The target is UPF0102 protein CMK05_11400 from Hyphomonadaceae.

Target sequence: MPRGARQKAEAAGRFAEHYAEFILFLKGYRTLGRREKLPSGELDLVCRKGDLIVIVEVKKRKTFELGAEAVPASSWQRIGRAADLYLARGSGQYYNSDRRYDLFIVLPGLRFCHIHDAWRPDFPLTHG

Starting nanobody binder, numbered sequentially along the chain: QVQLQESGGGLVQPGGSLRLSCAASGFTSIRANMYWVRQAPEKGLEWVSTISLLGGYIYYKDSVKGRFTVSRDNAKNTLYLQMNSLKPEDAAQYYCAARKLGEDGSRLYRGQGTQVTVSS

Predicted structure:
């Protein structure tokens, strides 16, 4: 990948994550972590809303379908393991909190779709 | 709402083939990951295959890889499972399932199923 194209893609990803965080803040979410790197993977946003911990994956895509297609089951599994590691460190106060995995899709024109419960680790269709 | 109807089950001999279909209605767009699952007598529900919304990701249970092929025709809102080289252990009630994604959360829908019997 040419250097300029990679820098442009990285900047676009950072803007999408900041936009998502802002919208989530307006919806009553509080950010606990952002761009957290763990051995099993990276967490885009870790939030709470009341007692609920919400792991938010952020994607910028031209359509809802492309955004929803962007995170396969294997990626969600890595995100789940990363969330376990993230919540276990420090005080550990959120480790046993209820948890939800959301997808935030940033669409053209600063539109968005915030999909609640986009993935469940204990769902019988864990490979999909 | 979303409704799923399976068809194509039946009785085959070991080594035979069947093609299952699942007609979906109630979708305004292709906003669902689709699955095939099965249940044999006195066994739990077993995942068989997954195909993503646009078909970009396809997964199979190891025991069916190379024998089963999942596909979808989004214009017809139809999911397919081509089953070749059928074995007695493949005999089960086969269900199609859809995980519809949305801002109000995801929902799982499952059809009534179609019976696959392999004579042994």
């Amino acid at each position: 990948m040419p250097r300029g194209a990679r820098q442009k893609a990285e900047a676009a990803g950072r803007f999408a994550e900041h936009y998502a965080e802002f919208i989530l803040f307006l919806k009553g979410y509080r950010t606990l972590g952002r761009r957290e790197k763990l051995p099993s993977g990276e967490l885009d946003l870790v939030c709470r809303k009341g007692d609920l911990i919400v792991i938010v994956e952020v994607k910028k895509r031209k359509t809802f379908e492309l955004g929803a297609e962007a995170v396969p089951a294997s990626s969600w599994q890595r995100i789940g393991r990363a969330a376990d590691l993230y919540l276990a460190r420090g005080s550990g106060q959120y480790y046993n909190s209820d948890r939800r995995y959301d997808l935030f899709i940033v669409l053209p024109g600063l539109r968005f779709c915030h999909i609640h419960d986009a993935w469940r680790p204990d769902f019988p269709l864990t490979h999909g | 709402q979303v409704q799923l109807q399976e068809s194509g089950g039946g009785l085959v001999q070991p080594g035979g083939s069947l093609r299952l279909s699942c007609a979906a209605s109630g979708f305004t767009s292709i906003r669902a990951n689709m699955y095939w699952v099965r249940q044999a007598p006195e066994k739990g529900l077993e995942w068989v295959s997954t195909i993503s919304l646009l078909g970009g990701y396809i997964y199979y249970k190891d025991s069916v890889k190379g024998r089963f092929t999942v596909s979808r025709d989004n214009a017809k809102n139809t999911l397919y499972l081509q089953m070749n080289s059928l074995k007695p252990e493949d005999a089960a009630q086969y269900y199609c399932a859809a995980r519809k994604l949305g801002e109000d959360g995801s929902r799982l829908y499952r059809g009534q199923g179609t019976q696959v019997t392999v004579s042994s």

All structures and changes in binding described here come from computation, not from experiment.

Q: How does the binder fare with Gly55Val in CDR2?

A: Predicted binding is much weaker. Gly55 only grazes target Glu69, yet with valine the binder cannot be placed reliably. The loop may need glycine's small size or backbone freedom.

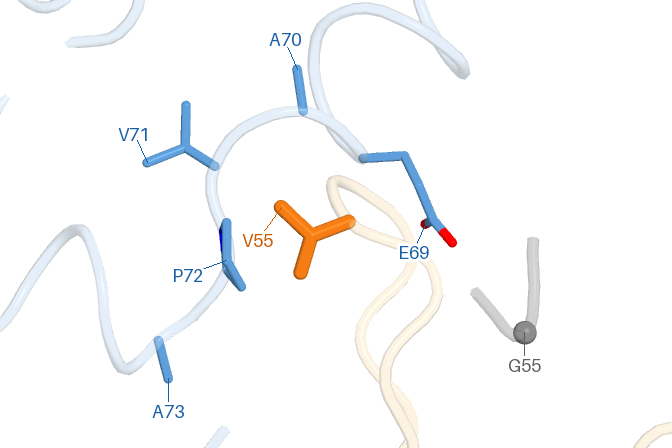
Gly55Val overlaid on the earlier pose, with the old side chain gray, the new one orange and target Glu69 to Ala73 blue. Here and below, any dashes link polar atoms that lie close in one sampled model; only those that persist from model to model count as bonds in the text.

Q: What follows from Arg31Ile in CDR1?

A: The mutation is computed to be highly unfavorable. Arg31 rests against target Phe64 and forms a salt bridge with target Glu65, both helical residues. The candidate has no dependable pose, possibly because isoleucine offers the carboxylate no polar partner.

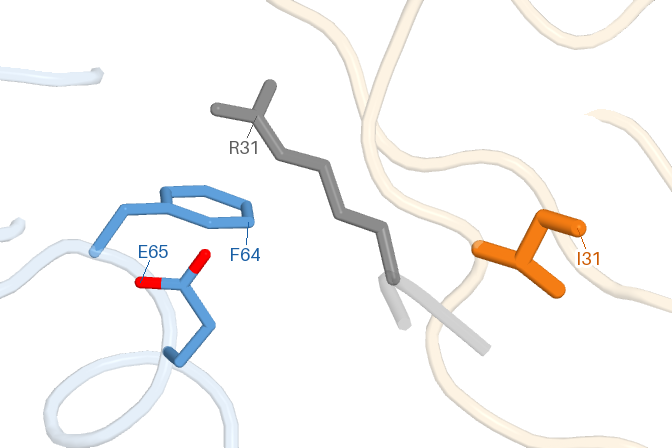
Arg31Ile beside target Phe64 and Glu65.

Q: How does Arg31Val compare with the starting design?

A: Its predicted binding is far weaker, and its placement is uncertain. Valine cannot replace the salt bridge to target Glu65 and may be too short to cover target Phe64.

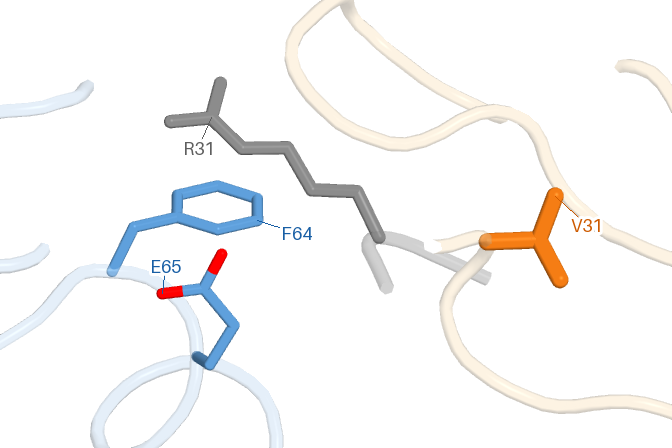
Arg31Val overlaid on the earlier pose, with target Phe64 and Glu65.

Q: What does Gly56Gln do in CDR2?

A: It greatly weakens predicted binding. The Gly56 backbone hydrogen-bonds to target Glu69, whereas glutamine yields no trustworthy complex. A side chain here may distort the turn that presents this bond.

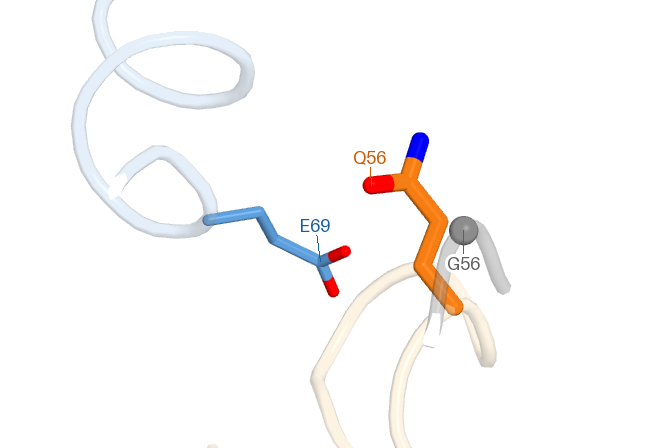
Gly56Gln near target Glu69.

Q: What is the effect of Arg31Asn?

A: Predicted binding is weaker, though the drop is smaller than with isoleucine or valine. No reliable pose emerges. Asparagine is polar, but probably too small to reproduce arginine's contacts with both Phe64 and Glu65 of the target.

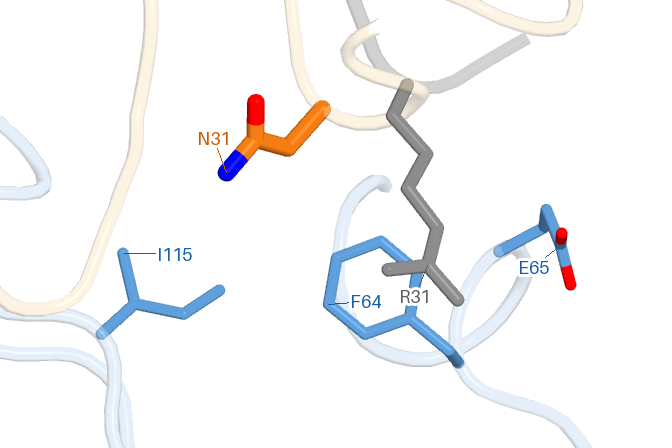
Arg31Asn with target Phe64, Glu65 and Ile115.

Q: How does Leu108Asp in CDR3 fare?

A: It is computed to be favorable, and this candidate becomes the working design. Leucine lies against target Phe123; aspartate keeps that contact and adds a salt bridge to target Arg120, the likely source of the gain. Binder Tyr35 gains contact with target Phe123 and Pro124, and binder Val37 with Pro124. Meanwhile, Tyr35 leaves target Gly128 and binder Trp47 leaves target His127.

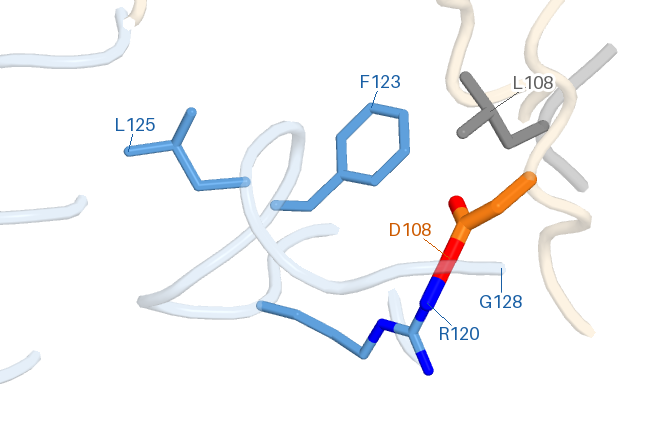
Leu108Asp with target Arg120, Phe123, Leu125 and Gly128.

Q: What happens when the working design takes Leu54Asn in CDR2?

A: Predicted binding becomes much weaker. Leu54 nestles against target Glu65, Leu66 and Glu69, and its backbone hydrogen-bonds to Glu69. Asparagine leaves the pose uncertain, perhaps because an amide cannot replace this nonpolar packing.

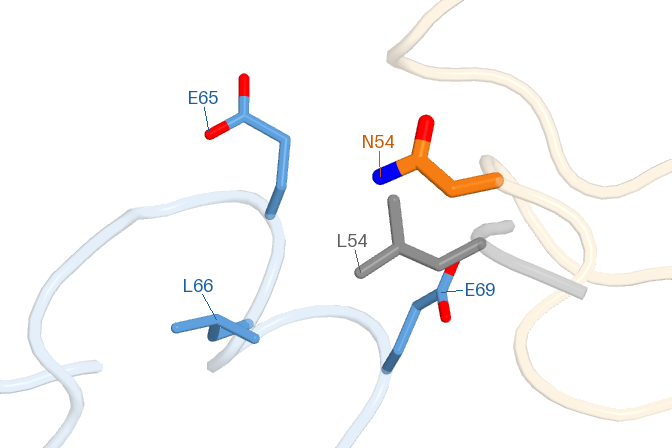
Leu54Asn beside target Glu65, Leu66 and Glu69.

Q: What does the neighboring mutation Leu53Phe do?

A: It is computed to be strongly unfavorable. Both side chains touch target Glu65, but the backbone hydrogen bond to target Glu69 disappears, suggesting that the ring displaces the loop. Binder Arg99 also loses its bond to the backbone of target Asp117, and binder Leu101 parts from target Phe64.

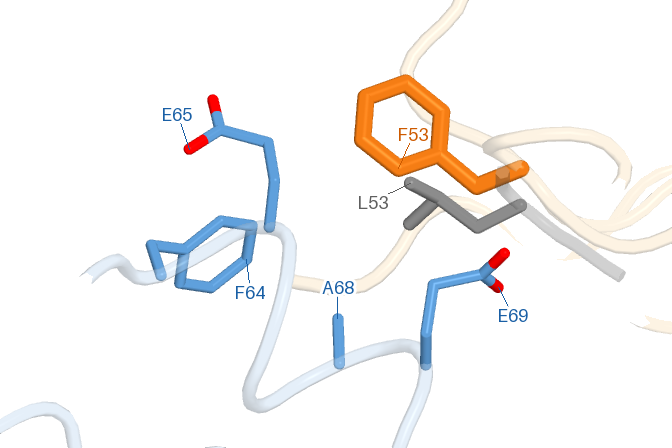
Leu53Phe with target Phe64, Glu65, Ala68 and Glu69.

Q: How does Ser106Pro in CDR3 affect the design?

A: Predicted binding is weaker. Ser106 hydrogen-bonds to the backbone of target His116 and Asp117, while proline merely rests on Asp117. Proline has neither a hydroxyl nor a backbone NH, which plausibly explains the loss. The bond from binder Arg99 to Asp117 goes too, as does some packing on target Phe123 and Pro124.

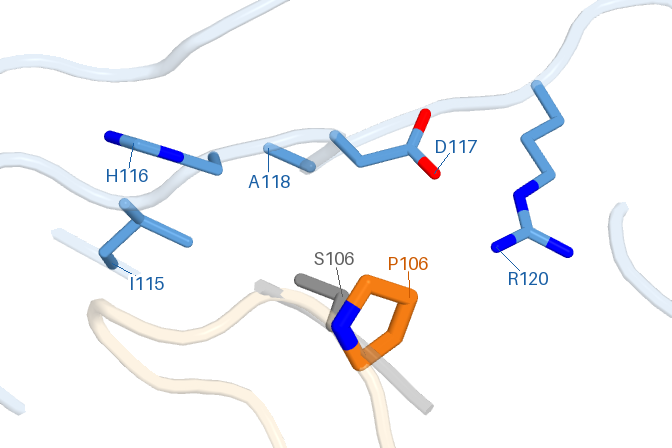
Ser106Pro near target His116, Asp117 and Arg120.

Q: What comes of Tyr57Asn in CDR2?

A: Predicted binding is stronger, so the mutation joins Leu108Asp in the working design. Asparagine retains tyrosine's contact with target Pro72 and adds a hydrogen bond to the backbone of target Glu69. Binder Leu53 gains packing on target Ala68 and Glu69, and binder Tyr59 on target Ala73. The compact amide may let CDR2 sit closer.

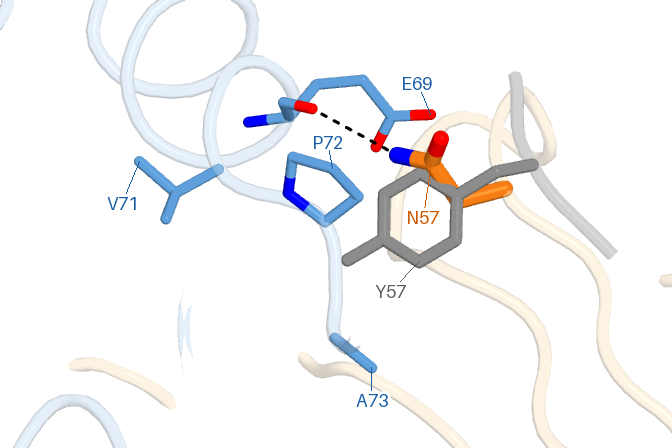
Tyr57Asn with target Glu69, Val71, Pro72 and Ala73.

Q: How does Arg31His compare with the working design?

A: Predicted binding is essentially unchanged, and Arg31 stays. Histidine still touches target Phe64, and it replaces the salt bridge to target Glu65 with packing and a hydrogen bond. A salt bridge thus seems dispensable if the side chain engages both residues.

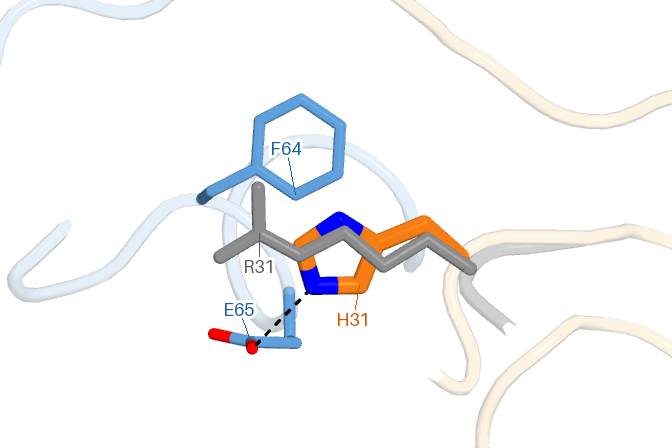
Arg31His beside target Phe64 and Glu65.

Q: With Asn57 now in the binder, what does Leu53Phe do?

A: The mutation is again computed to be highly unfavorable. Phenylalanine keeps leucine's contacts with target Glu65 and Ala68 and reaches target Phe64, but gives up both packing and the backbone bond to target Glu69. Binder Asn57 gains a bond to Glu69, apparently too little to compensate, and binder Arg99 loses a salt bridge to target Asp117.

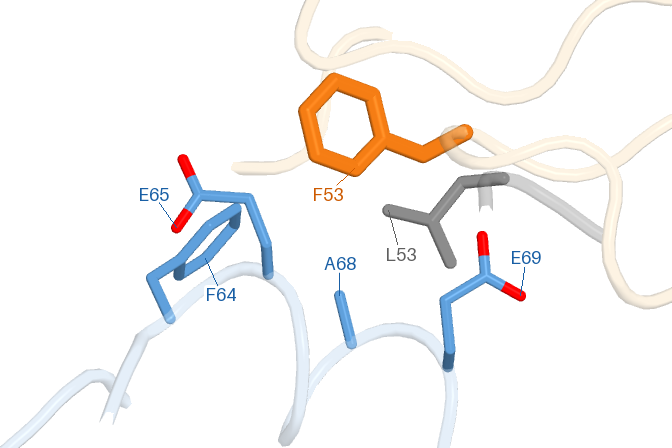
Leu53Phe among target Phe64, Glu65, Ala68 and Glu69.

Q: What is the result of Glu103His in CDR3?

A: This candidate's predicted binding is far weaker. Either residue lies against Cys113 on a target strand, although binder Leu53 loses contact with target Ala68 and Glu69 after the mutation. The local contacts do not explain so large a drop.

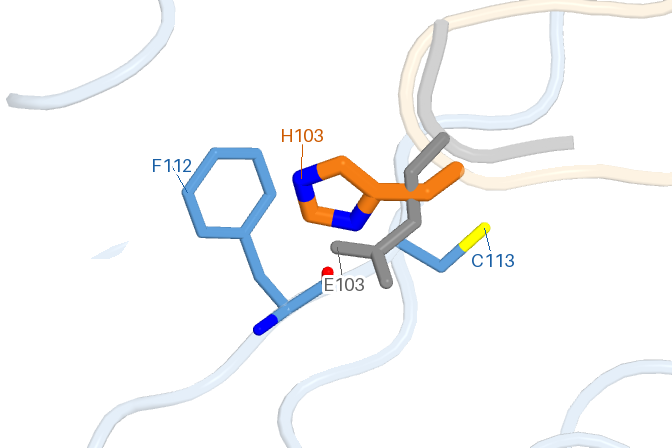
Glu103His with target Phe112 and Cys113, the earlier binder overlaid on the new pose.

Q: How does the design respond to Ser52Ala in CDR2?

A: Predicted binding weakens sharply. Ser52 hydrogen-bonds to target Glu69, and with alanine no convincing complex is modelled. Since only a hydroxyl is removed, that bond appears to be an important anchor.

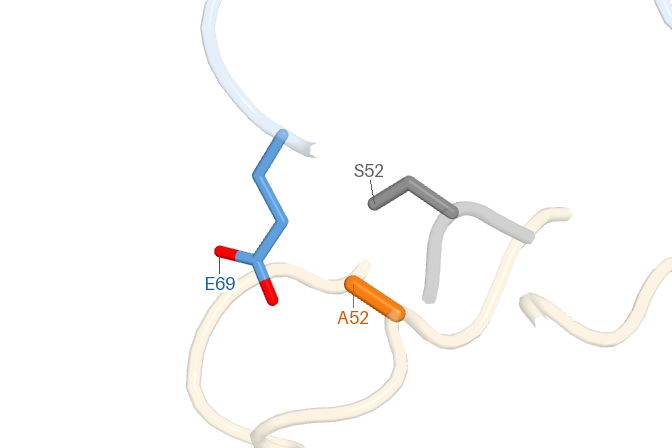
Ser52Ala next to target Glu69.

Q: What does Asn57Met change?

A: It is computed to be unfavorable. Methionine touches target Glu69, Val71 and Pro72 but lacks asparagine's bond to the Glu69 backbone. Binder Leu53 also loses packing on Glu69, and binder Leu101 on target Ile115. As with tyrosine, bulk seems less useful here than the hydrogen bond.

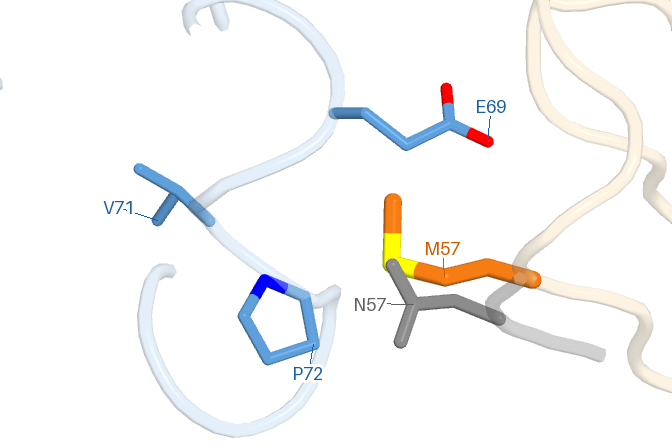
Asn57Met with target Glu69, Val71 and Pro72.

Q: How does Asp108Met fare?

A: Predicted binding is weaker. The salt bridge to target Arg120 vanishes, and methionine only brushes target Phe123. Binder Val37, Trp47 and Leu53 lose contact with target Pro124, Leu125 and Ala68, respectively. Both leucine and methionine trail aspartate, pointing to a preference for negative charge.

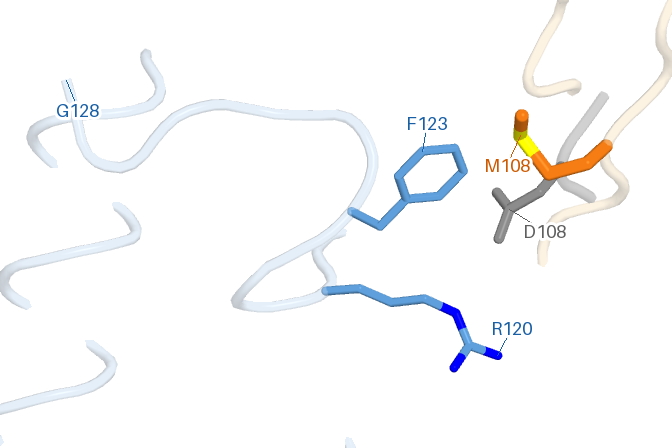
Asp108Met near target Arg120, Phe123 and Gly128.

Q: What follows from Leu54Tyr?

A: The computed effect is strongly unfavorable. Leucine's fit against target Glu65, Leu66 and Glu69 gives way to an uncertain pose. Tyrosine may be too bulky where asparagine is too polar.

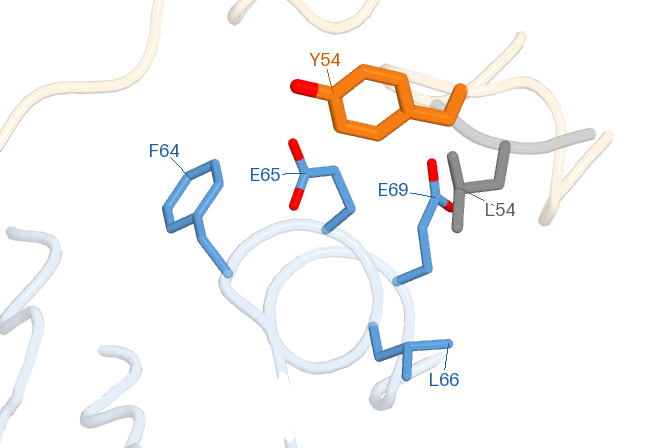
Leu54Tyr with target Phe64, Glu65, Leu66 and Glu69.

Q: What is the effect of Ser29Phe in CDR1?

A: Predicted binding is stronger, and the mutation enters the working design. Neither residue makes lasting contact with the target, but binder Ile30 and Arg31 now pack against target Glu65. Binder Val37, Leu53 and Arg99 lose packing on target Pro124, Glu69 and Phe123, respectively. Phenylalanine may act indirectly by shaping CDR1, though the contacts do not settle the cause.

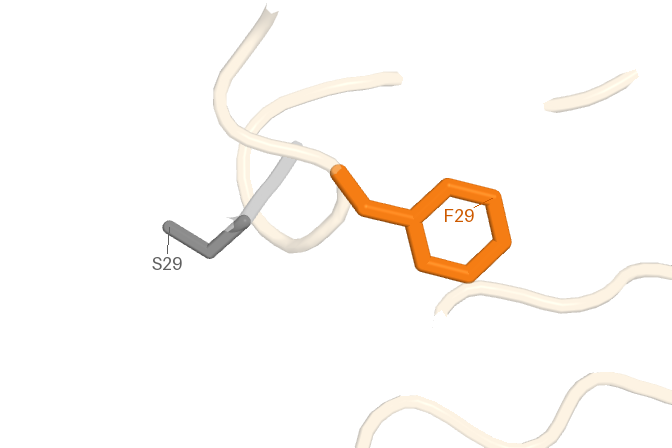
Ser29Phe, with no target residue near enough to be drawn.

The best design overall carries Ser29Phe/Tyr57Asn/Leu108Asp. Its predicted binding is much stronger than that of the starting design, and its interface is modelled with confidence.

Final sequence: QVQLQESGGGLVQPGGSLRLSCAASGFTFIRANMYWVRQAPEKGLEWVSTISLLGGNIYYKDSVKGRFTVSRDNAKNTLYLQMNSLKPEDAAQYYCAARKLGEDGSRDYRGQGTQVTVSS

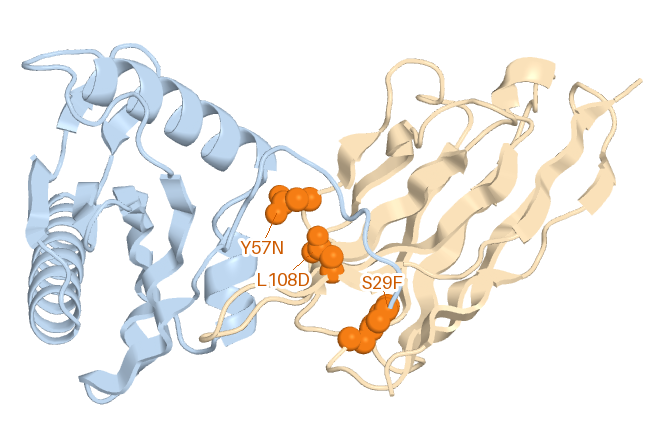
The whole final complex, with the target pale blue, the binder pale orange and the Ser29Phe/Tyr57Asn/Leu108Asp side chains as orange spheres.

The predictions favor a binder whose CDR2 surrounds target Glu69 with hydrogen bonds, from Ser52, Asn57 and the backbones of Leu53, Leu54 and Gly56. Among the residues compared, this loop does best with a hydroxyl at 52, leucines at 53 and 54, glycines at 55 and 56, and a small amide at 57. In CDR1, position 31 calls for a side chain that both covers target Phe64 and bonds to target Glu65, as arginine and histidine do, while phenylalanine is preferred over serine at 29. In CDR3, the predictions favor glutamate at 103 beside target Cys113, serine at 106 bonding to target Asp117, and aspartate at 108 opposite target Arg120.

They argue against giving the binder's Gly55 or Gly56 a side chain, removing the hydroxyl at 52, or placing aromatic rings at 53 or 54. Also disfavored are asparagine at 31 or 54, branched nonpolar residues at 31, bulky ones at 57, histidine at 103, proline at 106 and nonpolar side chains at 108.